The target is human ADP-sugar pyrophosphatase.

Target sequence: MESQEPTESSQNGKQYIISEELISEGKWVKLEKTTYMDPTGKTRTWESVKRTTRKEQTADGVAVIPVLQRTLHYECIVLVKQFRPPMGGYCIEFPAGLIDDGETPEAAALRELEEETGYKGDIAECSPAVCMDPGLSNCTIHIVTVTINGDDAENARPKPKPGDGEFVEVISLPKNDLLQRLDALVAEEHLTVDARVYSYALALKHANAKPFEVPFLKF

Starting minibinder sequence: KKRKIGDYDDDLLPKDEILKFDFSYLSPENKKFLQELMDGEEEYDFDEYLEKKQALVKAIKKHR

Co-folded model of the target and the binder:
Amino acid sequence: MESQEPTESSQNGKQYIISEELISEGKWVKLEKTTYMDPTGKTRTWESVKRTTRKEQTADGVAVIPVLQRTLHYECIVLVKQFRPPMGGYCIEFPAGLIDDGETPEAAALRELEEETGYKGDIAECSPAVCMDPGLSNCTIHIVTVTINGDDAENARPKPKPGDGEFVEVISLPKNDLLQRLDALVAEEHLTVDARVYSYALALKHANAKPFEVPFLKF
Amino acid sequence: KKRKIGDYDDDLLPKDEILKFDFSYLSPENKKFLQELMDGEEEYDFDEYLEKKQALVKAIKKHR
């Protein structure tokens, strides 16, 4: 029986997937054993989670950054608060959901926003597919920025249309003070802020700290 | 059923920022409501509040 010696100094090899073996499958998710080649030529394994629902969509789902705009008001970010069984508690998140088969990311974003918040918005931009938690899963989303005309009569009394088993609270917070307002909510309640929401709030704070001062010409 | 305007209307710009705009074109009724909005103490039911708010916003947007 012959074995191959690994070469420690040859880390220039490409990494690639060799095989995927099902470990367990539920209705909505599956657990796989992924076998892959490391750059030293050694075969390694990883436990990977995948959704069972992805078909031809460009990503599994969308997350919506909803910018509420009203005359004489600060811009607000519209968030949702839900009980999340995997967390065993309440989370503050962007409105989000899976993309239906045959649905564009933009259409899914507007649909999920209206269902969860009652707001009717307008597409501002849509990201490419981005990963969620790639050390654990292959789940991807589009991040879709949506503006909401809060002065429009259709948005004066937003009525959420939650699906069976959905229970969603809407929380709007001023964009210019988002991080502090999120921290205050956490201090008052036992809840967790979604990483994407918190990162967004941190980026707004960092931008206000003069992130790109260029000391030459042309103001 | 009636509540203070401040309980309905979140995240209004600060009074000193609002006062930087010229609102001389507003009707007396809209000027009164704008002042009430900035003060936050006047009480309305939500339908009354919304009706007055929409009238104010419409007048502002028409002028712009």

Every structure and outcome here is a computed prediction, and none is a laboratory measurement.

Would swapping the starting design for the D9V/F23Y/L50Q candidate improve predicted binding?

Prediction: No, it is a setback. In the binder's loop, Asp9 hydrogen-bonds to target His73 and rests against it, whereas valine cannot make that bond and only grazes the ring. On binder helix 3, Gln50 loses most of leucine's contact with target Ala156. Binder position 23 just brushes target Leu72 with either side chain. New polar contacts elsewhere apparently fail to offset the losses, so the starting design remains the running best.

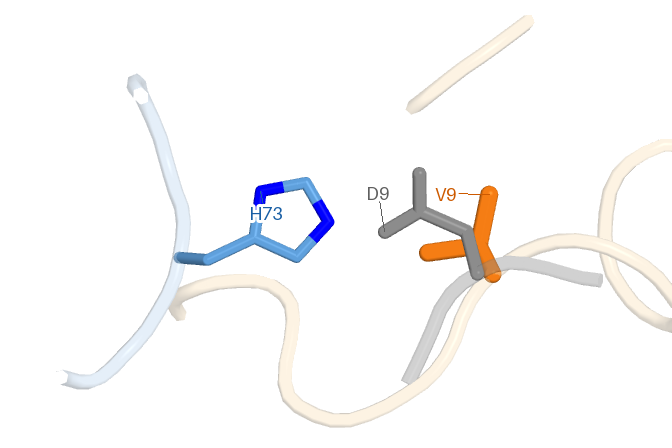
D9V beside target His73, with the old side chain in gray, the new one in orange and the target in blue. The close-ups each come from a single predicted structure, whose polar contacts are dashed; a bond that most other predictions lack is treated as absent in the text.

Briefly, what is G6K/D11G/L19N/Q35E expected to do to binding?

Prediction: It has no real effect, and the edits are dropped. Binder loop residue Asp11 touches target Cys76 and Pro174 and forms a salt bridge with target Arg181. Glycine gives these up but keeps the backbone hydrogen bond to target Tyr74. The other edited positions make no lasting contact. The aspartate side chain may be dispensable, or a new salt bridge from binder Asp10 to target Arg70 may cover for it.

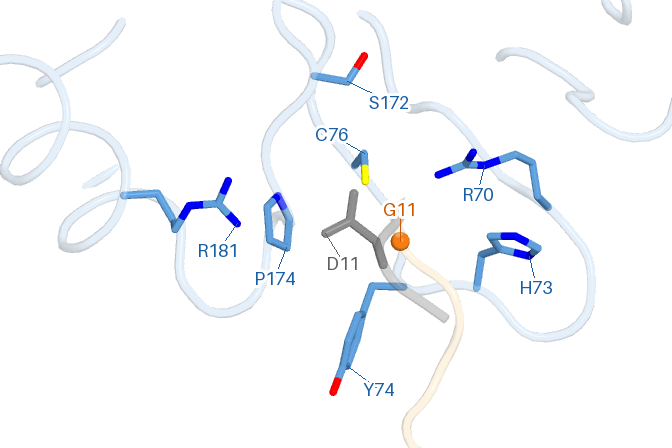
D11G with nearby target residues, including Tyr74, Cys76, Pro174 and Arg181.

Is the D11F/D16S/Q35E/K53F candidate predicted to bind less well than the running best?

Prediction: No, slightly better, and it becomes the running best. Binder Phe11 keeps the backbone bond and trades the salt bridge for broader contact with target Tyr74, Cys76, Leu173 and Pro174, a largely nonpolar patch suited to a ring. On helix 3, Phe53 leans on target His73, to which lysine was hydrogen-bonded. Binder positions 16 and 35 stay off the interface. Either ring could help, but the edits cannot be credited separately.

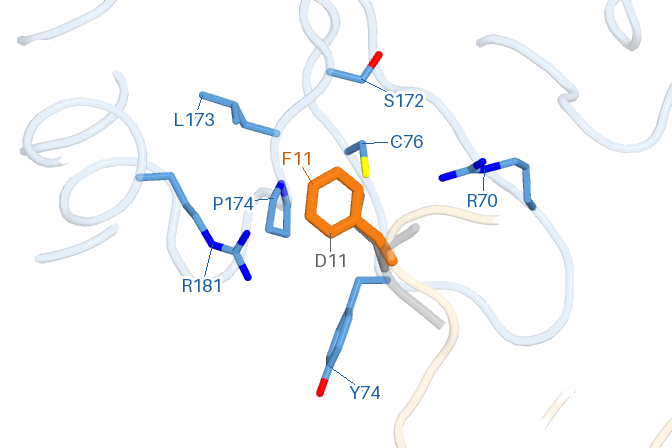
D11F among target residues including Tyr74, Cys76, Leu173, Pro174 and Arg181.

With respect to the target, is the D10Q/F53K candidate predicted to improve on the running best?

Prediction: Yes, it is an improvement, and both edits carry forward. Binder loop position 10 hydrogen-bonds to target Arg70 through its backbone with either side chain. Lys53 gives up the ring contact with target His73 and brings a positive charge near the likewise positive Arg70. That would ordinarily be unfavorable, so the contacts do not explain the gain.

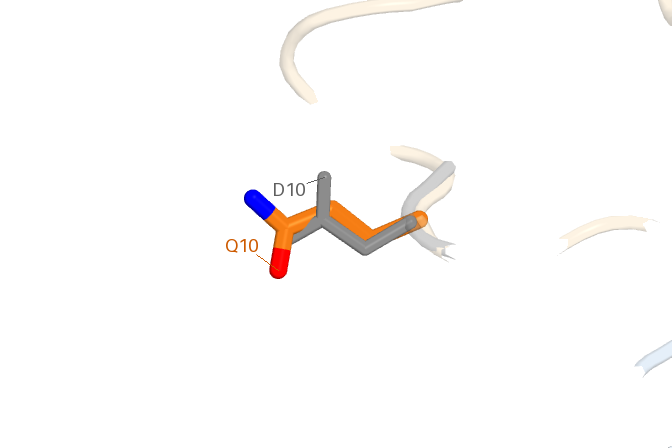
D10Q, with no target residue near enough to draw.

Does L13Y/I18K/F21Y do anything to modelled binding at all?

Prediction: Yes, it weakens it greatly, and the running best stands. Binder loop residue Leu13 lies against target Leu72, His73 and Tyr74. Tyrosine keeps the backbone bond to Leu72 but loses the His73 contact. On helix 1, Lys18 loses isoleucine's light touch on target Leu72, while position 21 has no stable contact either way. Binder Phe11 and Phe23 also lose some packing. Added polarity around this nonpolar area may be the cause, though no single edit can be blamed.

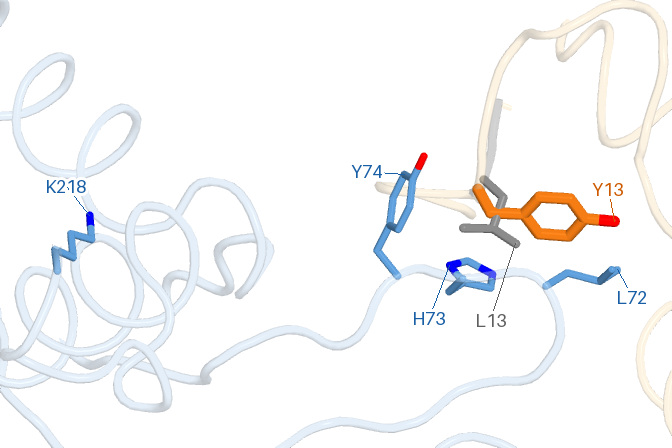
L13Y with target Leu72, His73, Tyr74 and Lys218.

Would replacing the running best with the Y8L/Q10D/K53F candidate give a better predicted binder?

Prediction: Yes, an improvement, and it takes over as the running best. Binder Phe53 returns to target His73, removing the like charge near target Arg70. Asp10 keeps the backbone bond to that arginine, and binder Asp9 gains a salt bridge with it.

Yet Q10D/K53F undoes an earlier winning pair, leaving Y8L as the only difference from the D11F/D16S/Q35E/K53F candidate. This points to a benefit from Leu8, although neither residue at that loop position holds a target contact that would explain it.

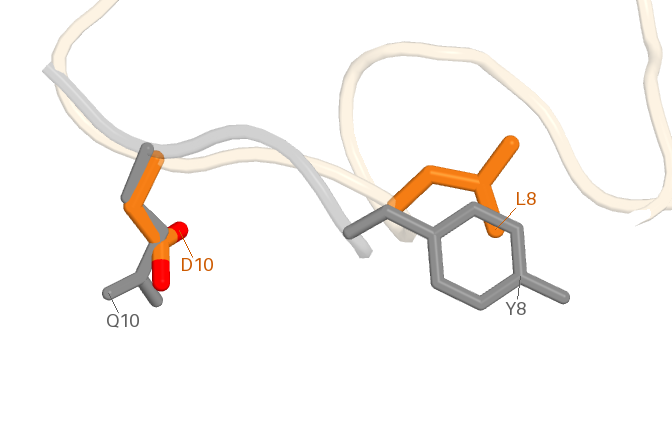
Q10D and Y8L, with no target residue within drawing distance.

In short, how does L12P/L13F/F46Y/F53Y affect predicted binding?

Prediction: It impairs it severely, and nothing is kept. In the binder's loop, Pro12 and Phe13 retain their predecessors' contacts. On helix 3, Tyr46 adds a hydrogen bond to the backbone of target Ala156, and Tyr53 bonds to target Thr71 and Asp151. However, binder Asp9 loses its hold on target Arg70 and His73. Proline may distort the loop by restricting its backbone, and extra hydrogen bonds evidently do not guarantee a gain.

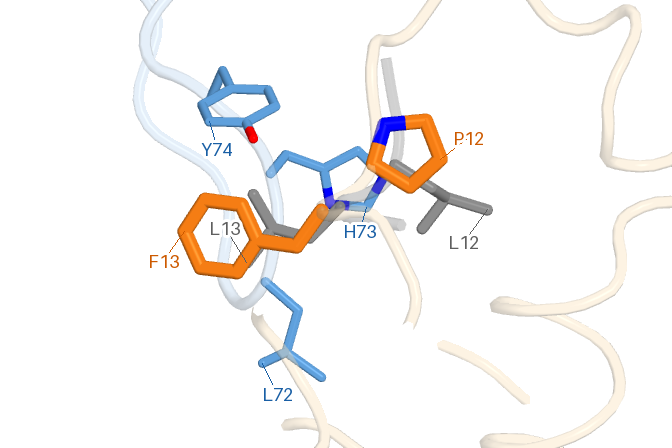
L13F and L12P beside target Leu72, His73 and Tyr74.

Is the F11Y candidate expected to bind less well than the running best?

Prediction: No, about as well, so Phe11 stays. Tyrosine preserves the contacts with target Tyr74, Cys76 and Pro174, reaches target Leu173 and hydrogen-bonds to the backbone of target Ser172. The shared ring probably does the useful work, while the new bond may only repay the cost of taking the hydroxyl out of water.

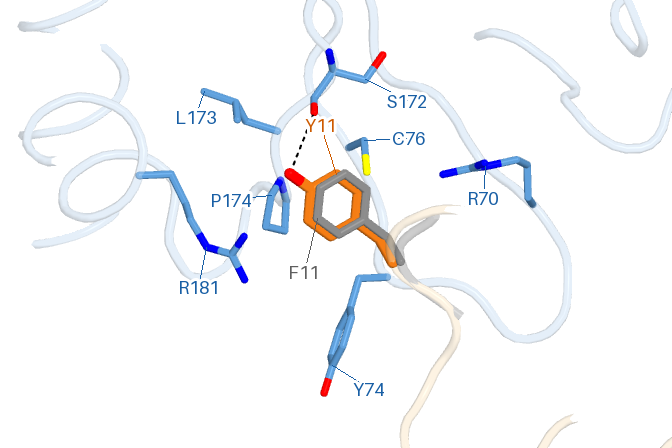
F11Y with target residues including Tyr74, Cys76, Ser172, Leu173 and Pro174.

Is the L13W candidate predicted to be a step up from the running best?

Prediction: No, the two are roughly equal, and Leu13 is retained. Tryptophan keeps the backbone bond to target Leu72, covers the same stretch from Leu72 to Tyr74 and adds a hydrogen bond to the backbone of target His73. Contacts elsewhere are both gained and lost. This loop position seems to have room for a larger side chain without rewarding it.

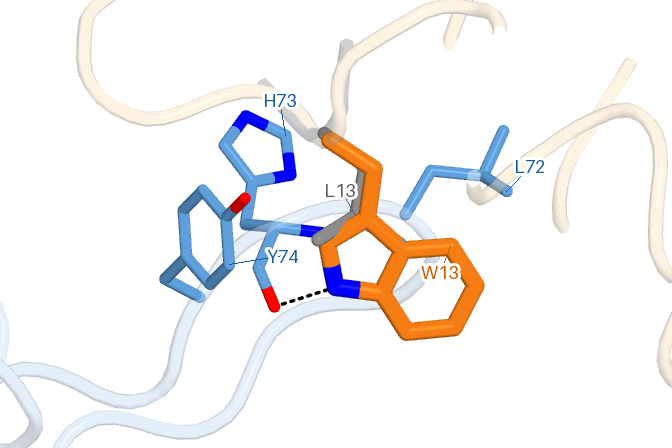
L13W alongside target Leu72, His73 and Tyr74.

Does P14W make any difference to computed binding?

Prediction: Yes, it probably weakens it, so Pro14 stays. This binder loop proline rests on target Tyr74. Tryptophan also touches that residue and adds a hydrogen bond through its backbone, but binder Phe11 loses its own packing there. The bulky ring may disturb how the neighboring loop sits.

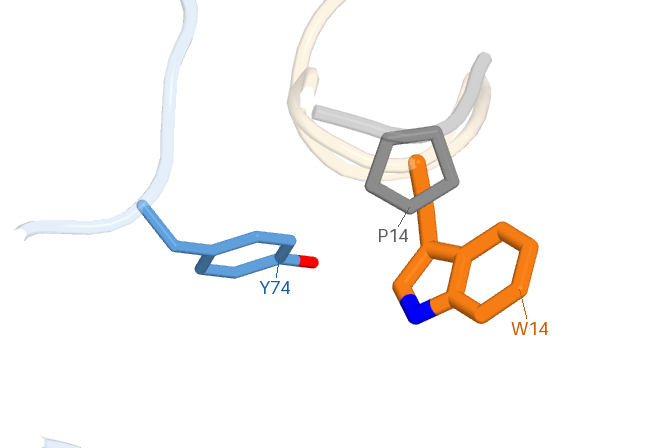
P14W next to target Tyr74.

Would trading the running best for the D10F/P14I candidate improve the predicted fit?

Prediction: No, it is a large setback, and both edits are discarded. In the running best, Asp10 makes a backbone bond to target Arg70 and Pro14 meets target Tyr74. The edited binder cannot be placed reliably on the target, so there are no new contacts to interpret. Losing both a charge and a rigid proline might change the loop's shape.

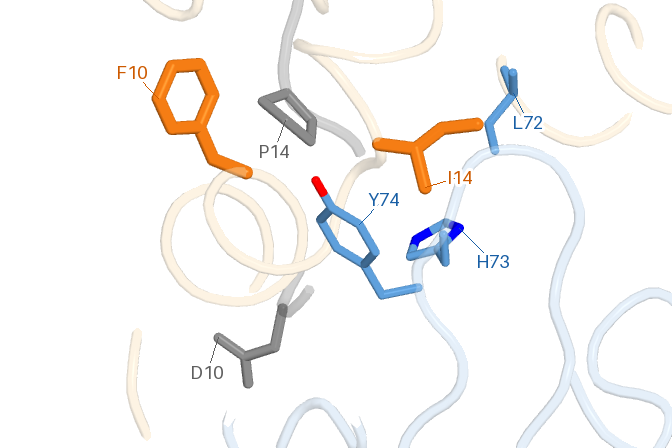
P14I and D10F with target Leu72, His73 and Tyr74, the old binder overlaid on the new pose.

Briefly, what does P14V mean for predicted binding?

Prediction: Essentially no change, and the running best is kept. Valine only skims target Tyr74, while binder Leu13 picks up target Val214 and binder Phe21 reaches target Phe216 and Phe219. These contacts with the target's tail may compensate. Proline thus appears replaceable, which suggests that its loss alone does not account for the D10F/P14I result.

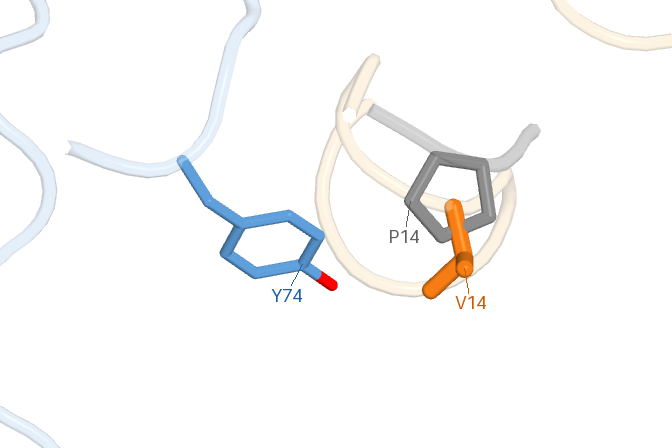
P14V shown with target Tyr74.

Does the D10F/L13Y/V57I candidate, as modelled, bind less well than the running best?

Prediction: Yes, far less well, and it is set aside. Binder Phe10 lies against target Arg70 and His73, and Tyr13 adds contacts with target Pro215, Phe216 and Leu217. On helix 3, Ile57 touches target Thr71 and Asp151 as valine does. Meanwhile, binder Asp9 loses its salt bridge and its His73 contacts, perhaps displaced by the new ring next door. D10F and L13Y each recur in large setbacks, but neither is tested alone.

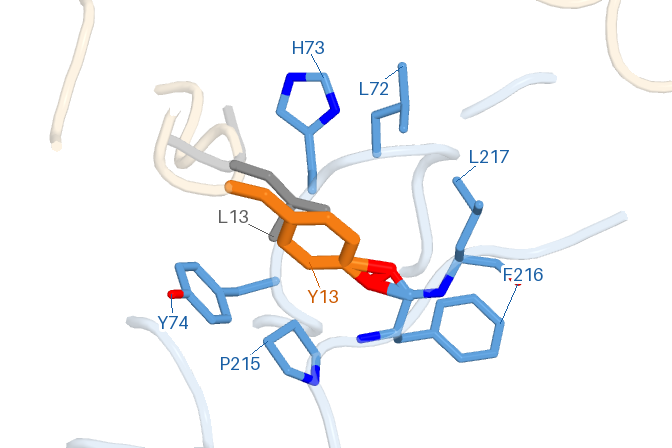
L13Y with target Leu72, His73, Tyr74, Pro215, Phe216 and Leu217.

Against this target, is the F11Q candidate predicted to be an improvement on the running best?

Prediction: No, a step backward, so Phe11 remains. Glutamine keeps the backbone bond and still touches target Cys76 and Pro174, but no longer packs against target Tyr74. Binder Asp9 and Asp10 also lose their links to target Arg70. Since tyrosine is tolerated, a ring seems to suit this patch better than a flexible polar chain, even though glycine could stand in for the original aspartate in an earlier combination.

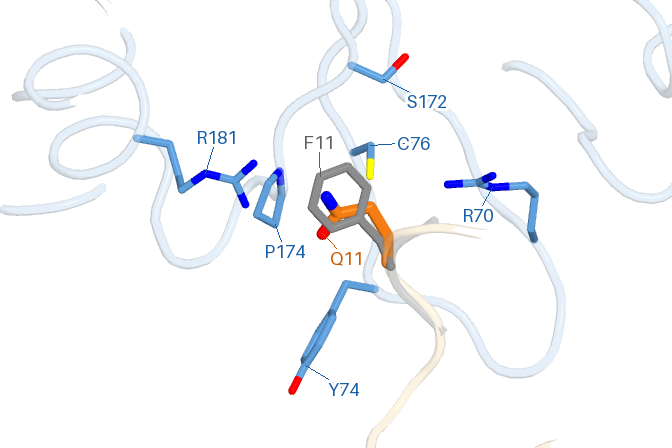
F11Q amid target residues including Arg70, Tyr74, Cys76 and Pro174.

Does F11Y/F53R change expected binding at all?

Prediction: Yes, it weakens it, and neither edit is adopted. Binder Tyr11 makes the same contacts as when it was neutral alone, so suspicion falls on Arg53. The arginine gains a salt bridge with target Asp151 and a hydrogen bond to the backbone of target Gly150, but leaves target His73 and sits near target Arg70. Repulsion is at most a partial explanation, because lysine has the same charge and appeared here in an improved candidate.

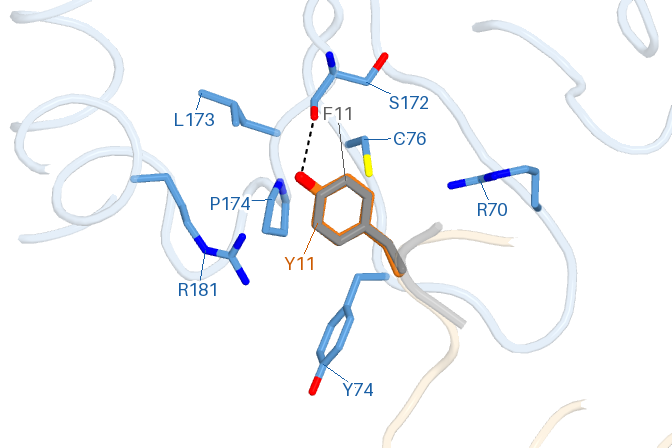
F11Y near target residues including Arg70, Tyr74, Cys76, Ser172 and Pro174.

Would swapping the running best for the L12R candidate improve predicted binding?

Prediction: No, it is a setback, and Leu12 stays. Both side chains reach from the binder's loop to target His73, but with arginine, binder Phe11 loses its packing against target Tyr74 and binder Phe23 leaves target Leu72. A long, charged side chain may seat the loop less well than leucine does.

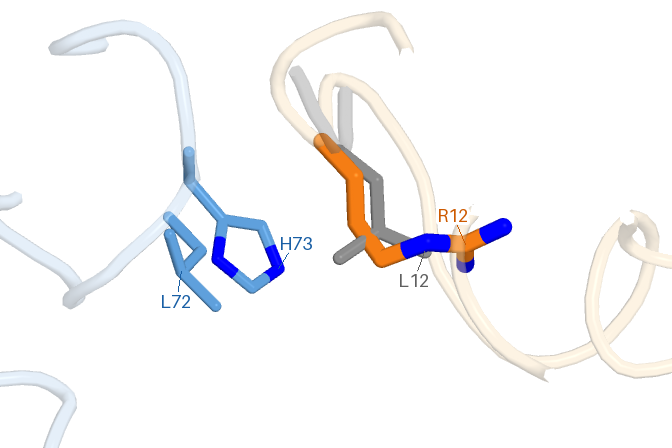
L12R beside target Leu72 and His73.

In brief, what is the predicted effect of F21E on binding?

Prediction: It improves it slightly, and the edit is kept. Neither phenylalanine nor glutamate at this binder loop position has a persistent target contact. Binder Ile18 and Phe53 now settle against target Leu72 as binder Phe23 leaves it, and Asp10 loses its backbone bond to target Arg70. Glutamate may suit a position facing water, but the contacts give no clear reason for the gain.

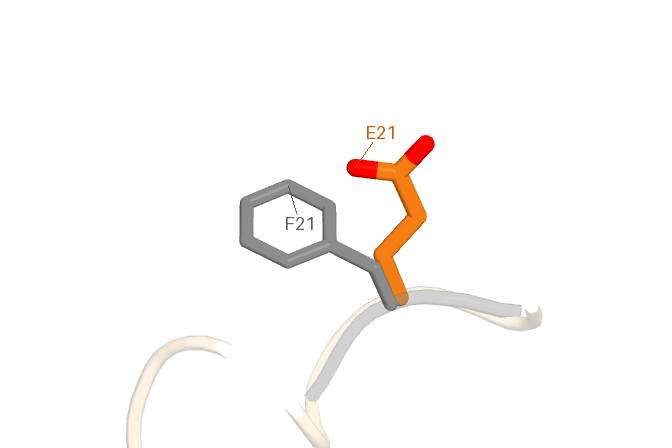
F21E, with no target residue close enough to show.

The F21E candidate is the best design overall. It carries Y8L/D11F/D16S/F21E/Q35E/K53F and is predicted to be a far better binder than the starting design, with a confidently modelled interface.

Final sequence: KKRKIGDLDDFLLPKSEILKEDFSYLSPENKKFLEELMDGEEEYDFDEYLEKFQALVKAIKKHR

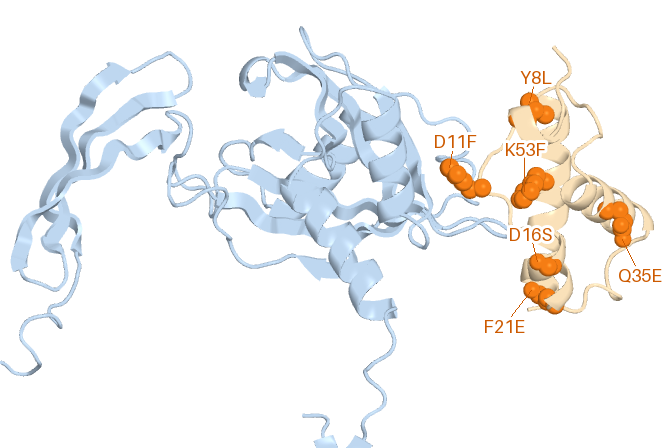
The whole final complex, with the target in pale blue, the binder in pale orange and side chains that differ from the start as orange spheres.

The predictions favor a binder whose loop, from positions 9 to 14, runs along target Leu72, His73 and Tyr74, held by backbone hydrogen bonds from positions 11 and 13. Position 11 does best with an aromatic ring, phenylalanine or tyrosine, against target Tyr74, Cys76 and Pro174. Aspartate at 9 appears well matched to target Arg70 and His73. Leucine suits position 12, leucine or tryptophan suits 13, and proline or valine suits 14.

On helix 3, the favored design sets Phe53 against target Leu72 and His73, though the evidence for a ring over lysine is mixed. The binder's nonpolar Phe46, Leu50 and Val57 meet target Arg157, Ala156 and Thr71 respectively. Binder Asp47 and Lys61 form salt bridges with target Arg157 and Asp151, but no edit tests them. Away from direct contact, the predictions lean toward Leu8 and Glu21 in the binder.

They disfavor glutamine at binder position 11, arginine at 12, and probably arginine at 53 and tryptophan at 14. Phenylalanine at 10, proline at 12 and tyrosine at 13 call for caution, although they appear only alongside other edits. Overall, the predictions favor preserving the loop's fit over adding bulk or hydrogen bonds.